# Mutating a helical minibinder against a DUF1819 protein

The surface this binder covers is assembled from three stretches of its target, a DUF1819 domain-containing protein from Bacteroidales. The amino-terminal segment offers methionine and isoleucine side chains, a polar stretch carries arginines and threonines, and a more distant part of the chain sets aromatic rings among glutamate, serine and lysine.

Target sequence: MSNKINSPYSAAMTGCGFMWEEMTNVLPLLMSDDSEALLKQEIIDNNYLMMRTEQTRKRAVAEFVKRYKAVPMYFWKSYQGFSKEAKIVAMYFVNLKCYKLFYDLHLNLVLKKWNSVHQSITKQDVLVEINEIAANDEFVCGWSEKTKGKVASSFLSFLKKAGFVKDMSETLSPIYLSDEEFAFYLKLGEAWFLDACLLQQYEINRIKQVAL

The binder has 93 residues and meets this surface with three helices.

Starting binder sequence: SKNLSEEERQEIFSEMEDILKEFDELVEKMAEEGSEKAIRAAIVEIGYSMLMGAIDKDEDQSDLIEIMKENAGDDEELNELIDRFEEKYRELQ

Folding the sequences together gives this model.
């Protein structure tokens, strides 16, 4: 999509979904010197994507290229060695880098709800926040209520997959990774993500000691 | 999809894939034509993207077609593609 839309927001993530495993499977192709040619061939061969239509495979590859470019090569080299849970959390981080809407929902709503009495988040909470964004953004303002609902559901799905909300629950939970796994984000220069993971200040201070 | 053979399902997916290619080309063209058209195209693309995911997962998202029509307004090219896509989508359902 060109820069002719006067909005920083996109909902493209709702069409592709979280797709952490799929991206992990094709990551070696993305990291190759011949990445463009290898990805074009993968769209044809369907060896790793395993998606029914060529057009869906093209859209997924475009999404993965966007994610790949959103962070430095150092991120992806480290990512290959992460535990399953750390990979999932890292992919959530990449989605916040790619999609300002999800970044704003996390920073403005998830953190607020974490600091509230109930420490919970509902679809209605997300819809209210999307409508706050719509008040100041012409593109989001044009979304139907059904579109906003599906975007809200997508965001909650990403939260649940990343570990912020357990299945069948509305209750928020901090992310559980090792101190070394968290220290990666400090070394990346992305300290804000530790707060986004709902860590307490003493935990962040402990992680800073590991990063030294 | 109830009584369709796998071959019949693949044919319908192939036809839907062709319509989706036309959709992508039209969205790119509209994005070049100006702010209002770009916004409308981007809003229609949301529904299209969700339908792509639903087709791959064999999920019923037929209500998104109505949303796409609402977002297309009276744009003849968008509505023509949406109608063709709807016809094929219904054959799968």
């Amino acid at each position: 999509m060109s820069n002719k839309i006067n909005s920083p927001y996109s909902a493209a993530m709702t069409g592709c979904g979280f797709m952490w495993e799929e991206m992990t499977n094709v990551l070696p192709l993305l990291m190759s010197d011949d990445s463009e040619a290898l990805l074009k061939q993968e769209i044809i061969d369907n060896n790793y994507l395993m998606m029914r239509t060529e057009q869906t495979r093209k859209r997924a590859v475009a999404e993965f290229v966007k994610r790949y470019k959103a962070v430095p090569m150092y991120f992806w080299k480290s990512y290959q060695g992460f535990s399953k849970e750390a990979k999932i959390v890292a992919m959530y981080f990449v989605n916040l880098k790619c999609y300002k809407l999800f970044y704003d929902l996390h920073l403005n709503l998830v953190l607020k709800k974490w600091n509230s009495v109930h420490q919970s988040i509902t679809k209605q909470d997300v819809l209210v926040e999307i409508n706050e964004i719509a008040a100041n953004d012409e593109f989001v303002c044009g979304w139907s209520e059904k579109t906003k609902g599906k975007v809200a559901s997508s965001f909650l799905s990403f939260l649940k997959k990343a570990g912020f909300v357990k299945d069948m629950s509305e209750t928020l939970s901090p992310i559980y990774l090792s101190d070394e796994e968290f220290a990666f984000y400090l070394k990346l220069g992305e300290a804000w993500f530790l707060d986004a993971c709902l860590l307490q200040q003493y935990e962040i201070n402990r992680i800073k000691q590991v990063a030294l | 999809s109830k009584n369709l053979s796998e071959e019949e399902r693949q044919e319908i997916f192939s036809e839907m894939e062709d319509i989706l290619k036309e959709f992508d080309e039209l969205v790119e063209k509209m994005a070049e034509e100006g702010s209002e058209k770009a916004i409308r195209a981007a809003i229609v693309e949301i529904g299209y993207s969700m339908l792509m995911g639903a087709i791959d997962k064999d999920e019923d998202q037929s209500d998104l077609i109505e949303i796409m029509k609402e977002n297309a307004g009276d744009d003849e090219e968008l509505n023509e593609l949406i109608d063709r896509f709807e016809e094929k989508y219904r054959e799968l359902q």

All structures and outcomes here are computed predictions, with no affinity measurements behind them. Each variant is made from the best design so far, the incumbent, and compared with it.

## Alanine 42 to leucine, tyrosine 48 to phenylalanine, glutamine 61 to methionine

Ala42, on the binder's second helix, nestles against the target's Met1, Ile5 and Phe139. Tyr48 on the same helix and Gln61 in the following loop have no steady partners. With all three mutated, predicted affinity falls sharply, and the starting design stays. No reliable bound arrangement emerges, so the loss cannot be traced to any one mutation.

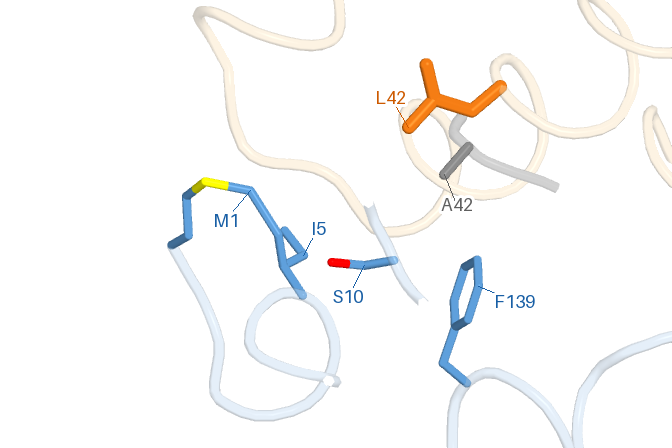
Alanine 42 to leucine beside target Met1, Ile5 and Phe139, with the old side chain gray, the new one orange and target residues blue. The close-ups each come from a single predicted structure, whose polar contacts are dashed; the discussion ignores those that don't recur across predictions.

## Glutamate 17 to leucine, glutamate 32 to aspartate, alanine 42 to leucine

On the binder's first helix, Glu17 rests against target Gln55, near the like charge of Glu54, and Glu32 grazes target Lys4. Both change along with Ala42, which faces target Met1, Ile5 and Phe139. The modelled interaction gets much weaker, and the variant is dropped. Its position on the target is uncertain. Leu42 is common to this variant and the previous one, but its companions could equally be responsible.

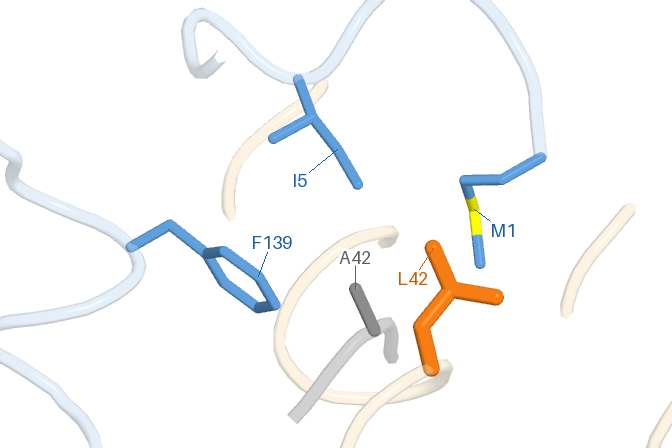
Alanine 42 to leucine near target Met1, Ile5 and Phe139, with the variant overlaid on the earlier pose.

## Isoleucine 39 to arginine

Ile39, on the binder's second helix, lies against the target's Ile5, Glu138 and Phe139. Arginine here is predicted to strengthen binding, and the variant becomes the incumbent.

Arg39 keeps the contact with Ile5 and forms a salt bridge with Glu138. Among other shifts, binder Ser35 gains a hydrogen bond to the backbone of target Lys4, and binder Arg9 no longer sits near the like charge of target Arg52. A polar side chain probably suits this acidic edge better than a purely hydrocarbon one, although the salt bridge need not be the source of the gain.

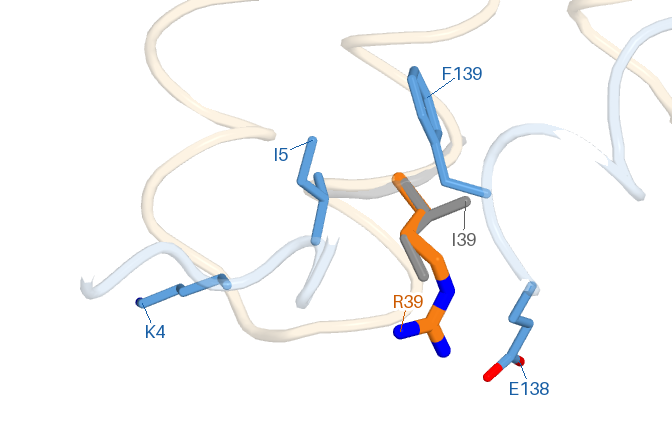
Isoleucine 39 to arginine among target Lys4, Ile5, Glu138 and Phe139.

## Leucine 20 to tyrosine

Leu20, on the binder's first helix, only brushes target Gln55. With tyrosine in its place, predicted affinity falls, so leucine stays. The ring finds no lasting partner, the binder shifts, and a salt bridge from binder Asp24 to target Arg59 disappears, along with first-helix packing against target Arg52 and Gln55. The added bulk may disturb how this helix sits.

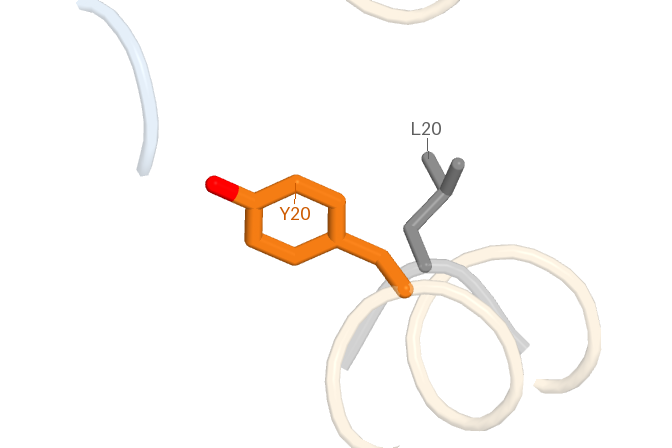
Leucine 20 to tyrosine, with the old binder overlaid on the new pose and no target residue near enough to draw.

## Glutamine 61 to asparagine

The binder's loop residue Gln61 makes no sustained contact with the target, and asparagine shortens it by one carbon. The modelled interaction gets weaker, and the incumbent holds. Asn61 has no partner either. Some contacts appear elsewhere, while binder Arg39 loses its salt bridge to target Glu138, but nothing local explains the result.

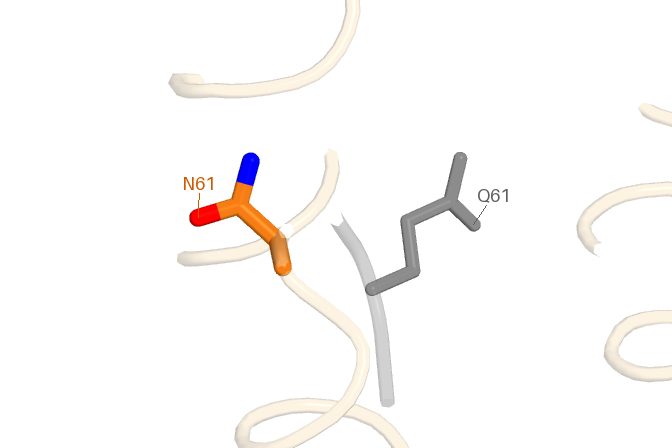
Glutamine 61 to asparagine, with no target residue within drawing range.

## Methionine 50 to histidine

Met50, on the binder's second helix, leans on target Thr14 and Lys150. Histidine is predicted to weaken binding greatly and is not kept. The variant yields no dependable complex. A flexible, nonpolar methionine can mould itself to a threonine methyl group and a lysine's carbon chain, which a rigid, polar ring probably cannot.

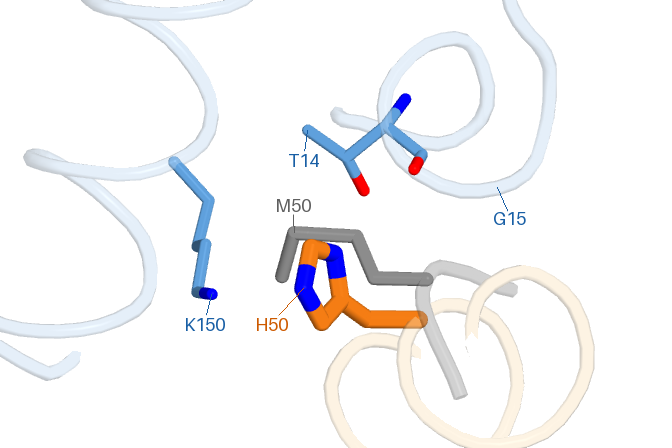
Methionine 50 to histidine beside target Thr14, Gly15 and Lys150.

## Glutamate 45 to aspartate

Glu45, in the middle of the binder's second helix, forms a salt bridge with target Arg59. When it is shortened to aspartate, predicted affinity rises, and Asp45 is carried forward with Arg39.

The salt bridge survives, and hydrogen bonds appear from binder Ser49 to target Arg59 and from the backbone of binder Ile55 to target Arg52. Aspartate offers the same charge with one fewer rotatable bond, so it may hold the arginine at less cost in flexibility, or let the helix settle closer.

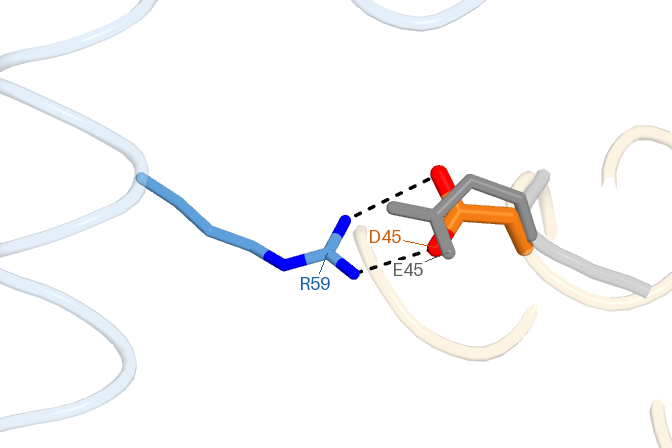
Glutamate 45 to aspartate opposite target Arg59.

## Glutamate 17 to leucine

In the incumbent, binder Glu17 lies against target Thr53. Leucine, now introduced alone, makes the modelled interaction far weaker, and glutamate is retained. The variant cannot be placed on the target with confidence. Removing an acid near target Glu54 might seem helpful, but this patch is polar, and a side chain unable to form hydrogen bonds probably suits it poorly. This mutation could also account for the loss in the earlier variant that contains it.

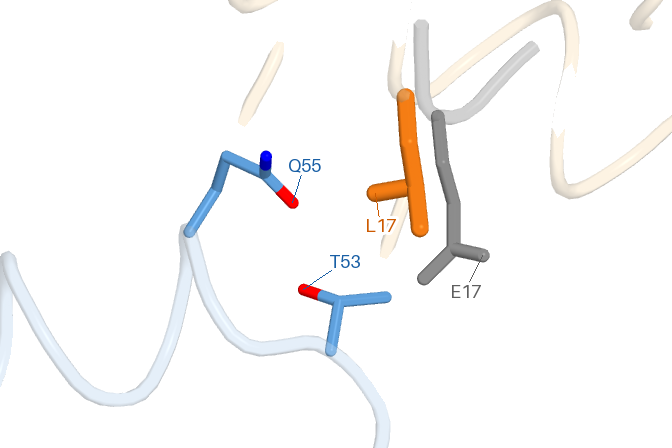
Glutamate 17 to leucine near target Thr53 and Gln55, with the variant superimposed on the earlier pose.

## Arginine 39 to serine

Binder Arg39 touches target Ile5, hydrogen-bonds to its backbone and pairs with target Glu138. Replacing it with serine leaves predicted affinity about level, and arginine stays. Ser39 only skims target Ile5 and Phe139. Nearby, the backbone of binder Ala31 gains a hydrogen bond to target Ser2, while binder Ser35 loses its bond to target Lys4. The salt bridge therefore appears dispensable, and a small polar residue can serve here.

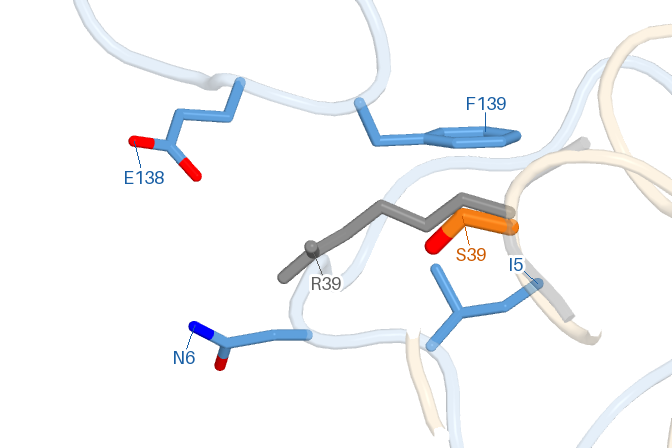
Arginine 39 to serine among target Ile5, Asn6, Glu138 and Phe139.

## Glutamate 36 to glycine, serine 49 to aspartate, isoleucine 55 to phenylalanine

All three positions lie on the binder's second helix. Glu36 has no regular partner, Ser49 hydrogen-bonds to target Arg59, and the backbone of Ile55 bonds to target Arg52. Predicted affinity falls steeply, and none of the mutations is kept. No trustworthy complex is available to show why. Glycine could loosen the helix, Asp49 could repel the binder's own Asp45, or phenylalanine could be too bulky.

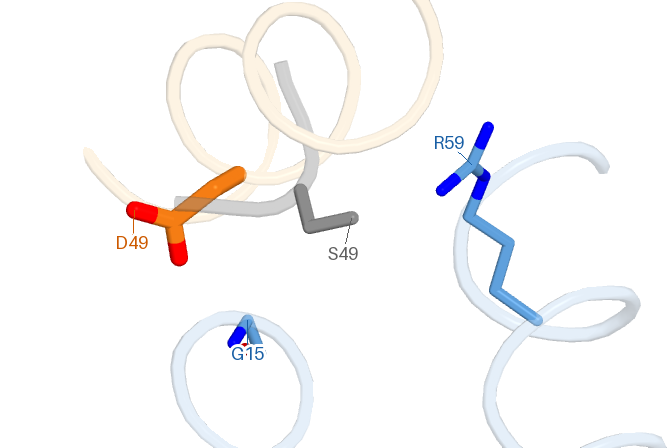
Serine 49 to aspartate near target Gly15 and Arg59, with the variant placed on the earlier pose.

## Asparagine 71 to aspartate

Asn71, on the binder's third helix, hydrogen-bonds to target Ser144 and Thr147. With aspartate, the modelled interaction gets stronger, and the mutation joins the incumbent.

Asp71 keeps those partners and also bonds to the backbone of Ser144. Binder Glu70 trades a salt bridge with target Lys146 for packing against Ser144. The serine lies just ahead of a target helix, where exposed backbone amides commonly welcome a negative charge, and this is a likely reason for the gain.

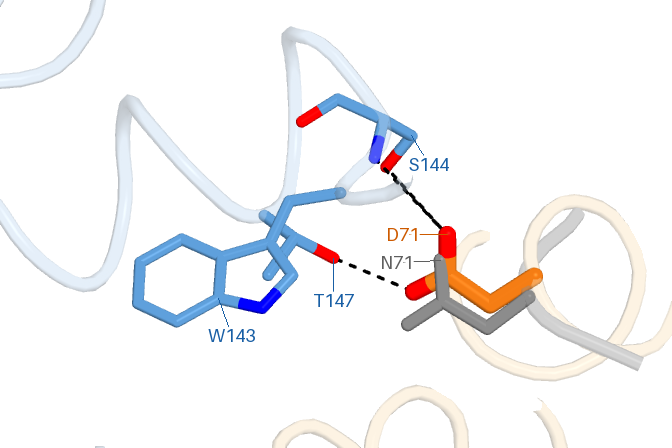
Asparagine 71 to aspartate beside target Trp143, Ser144 and Thr147.

## Arginine 39 to aspartate

Binder Arg39 now lies across target Ile5 and Phe139, bonding to the Ile5 backbone and pairing with Glu138. Reversing its charge is predicted to weaken binding severely, so arginine remains. The variant has no well-defined place on the target. Since serine is tolerated, repulsion from Glu138 is a likelier cause than the loss of arginine's contacts.

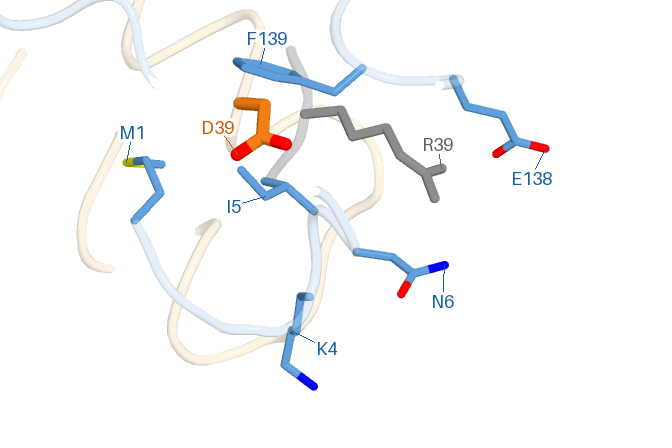
Arginine 39 to aspartate near target Ile5, Glu138 and Phe139, with the variant overlaid on the earlier pose.

## Serine 49 to glycine

Glycine removes the hydroxyl with which binder Ser49 can hydrogen-bond to target Arg59. Predicted affinity hardly moves, and the incumbent stands. Gly49 makes only glancing contact with target Gly15 and Arg59, and binder Tyr48 stops resting on that arginine. The hydrogen bond seems to contribute little, perhaps because binder Asp45 already engages Arg59.

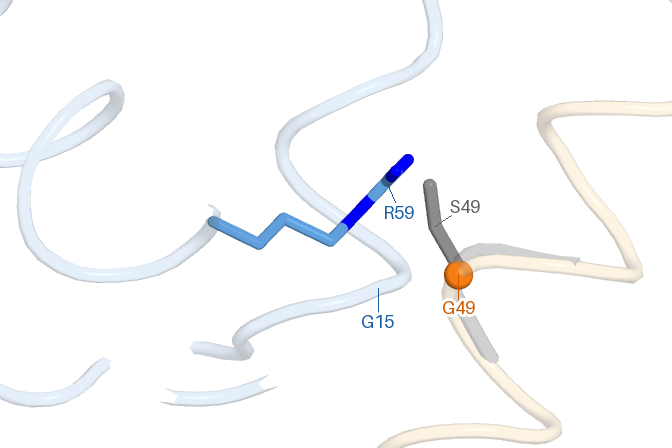
Serine 49 to glycine facing target Gly15 and Arg59.

## Lysine 57 to arginine

Lys57, at the end of the binder's second helix, has no stable contact with the target. The modelled interaction is essentially unchanged with arginine, and the variant is set aside. Arg57 just reaches target Cys16, and binder Arg39 gains packing against target Glu138, apparently too little to matter.

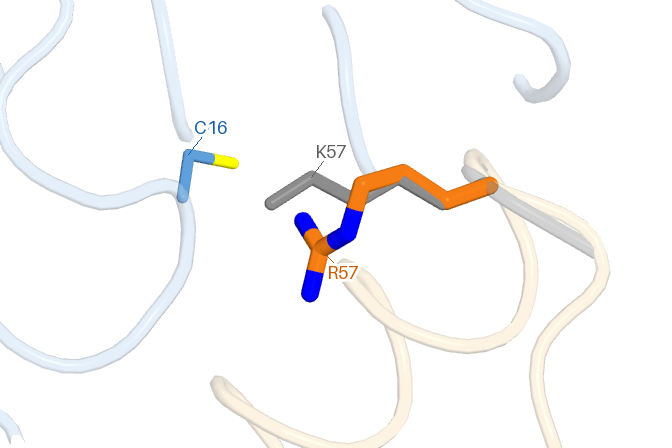
Lysine 57 to arginine near target Cys16.

## Tyrosine 48 to phenylalanine, serine 49 to glycine, lysine 57 to arginine

Binder Tyr48 rests on target Arg59, Ser49 hydrogen-bonds to it, and Lys57 has no steady partner. When all three change, predicted affinity rises, and this variant takes over as the incumbent.

The new contacts are faint: Phe48 with target Arg59, Gly49 with target Gly15 and Arg59, and Arg57 with target Gly15 and Cys16. Elsewhere, binder Glu17 gains a hydrogen bond to the backbone of target Glu54 despite their like charges, while binder Asp24 loses its salt bridge to Arg59. These changes do not clearly explain the gain. Gly49 and Arg57 each make little difference alone, so the benefit may come from Phe48 or from the combination.

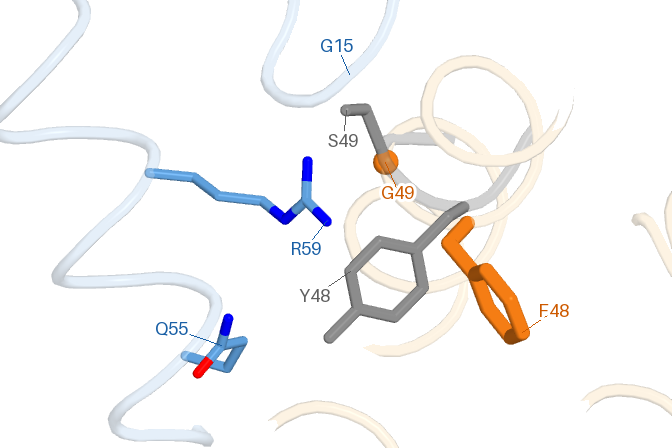
Serine 49 to glycine and tyrosine 48 to phenylalanine beside target Gly15, Gln55 and Arg59.

## Isoleucine 43 to phenylalanine

Ile43, on the binder's second helix, fits against target Phe139, Gly142 and Trp143. Phenylalanine makes the modelled interaction much weaker and is discarded. The ring touches the same residues, but binder Ser35 and Ala38 lose their hold on target Lys4, and binder Arg39 its packing against target Ile5. The larger side chain probably props the start of the helix away from the target.

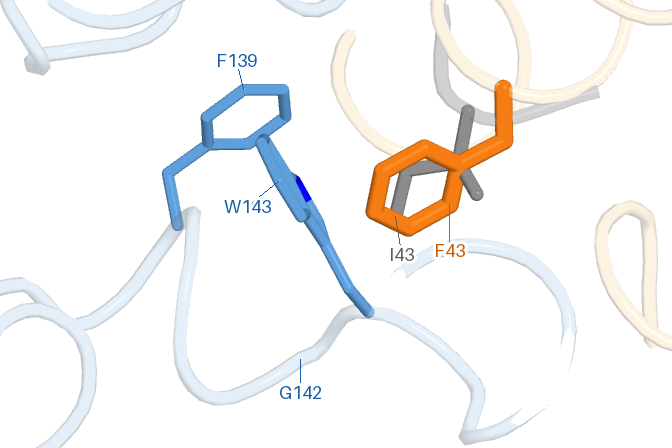
Isoleucine 43 to phenylalanine against target Phe139, Gly142 and Trp143.

## Alanine 42 to leucine

Binder Ala42 touches target Met1 and Phe139 in the incumbent. With leucine as the only mutation, predicted affinity stays about the same, and alanine is kept. Leu42 also reaches target Ile5, and binder Ala31 meets target Met1, but binder Ala38 parts from target Lys4, so gains and losses may cancel. Leucine fits in this background, which suggests that the earlier losses involving it depend on its companions or surroundings.

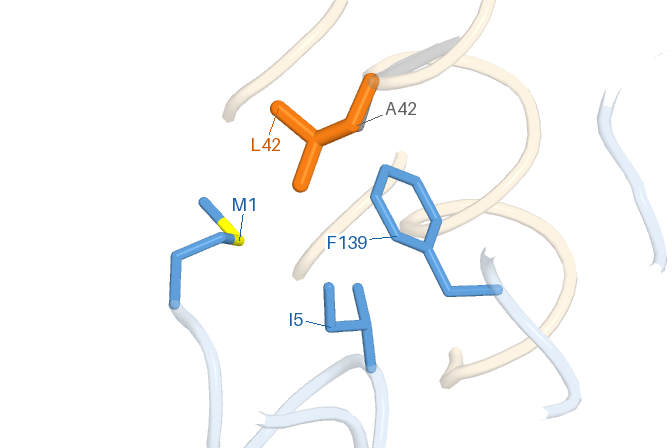
Alanine 42 to leucine among target Met1, Ile5 and Phe139.

## The resulting design

The best design combines isoleucine 39 to arginine, glutamate 45 to aspartate, tyrosine 48 to phenylalanine, serine 49 to glycine, lysine 57 to arginine and asparagine 71 to aspartate. Its modelled interaction is far stronger than that of the starting design, and its interface is predicted with confidence.

Final binder sequence: SKNLSEEERQEIFSEMEDILKEFDELVEKMAEEGSEKARRAAIVDIGFGMLMGAIDRDEDQSDLIEIMKEDAGDDEELNELIDRFEEKYRELQ

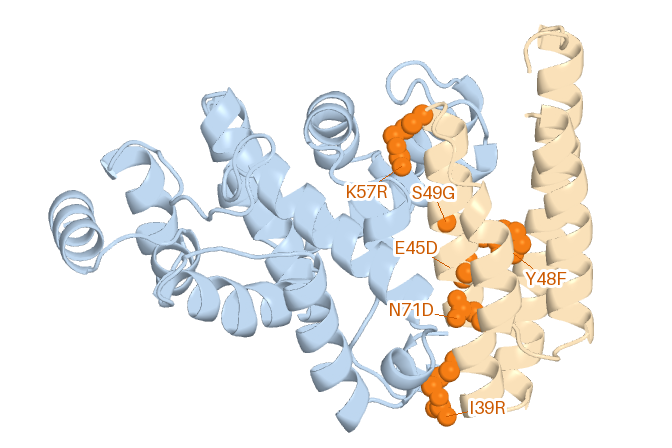
The whole final complex, with the target pale blue, the binder pale orange and the mutated side chains as orange spheres.

## What this target wants from a binder

The predictions favor a second helix with well-fitted nonpolar side chains: Ile43 against target Phe139, Gly142 and Trp143, and Met50 against target Thr14 and Lys150. Binder position 42 accepts alanine or, in the final background, leucine.

Around this core, they favor short acids, with Asp45 facing target Arg59 and Asp71 facing target Ser144 and Thr147. Binder position 39, beside target Glu138, does well with arginine or serine, and binder Glu17 suits the polar patch around target Thr53. The binder's Phe48, Gly49 and Arg57 are favored as a set.

The predictions argue against a negative charge at binder position 39, leucine at 17, histidine at 50, aromatic bulk at 20 or 43, and shortening Gln61 to asparagine. On this surface, suitable size and charge appear to matter more than any single added contact.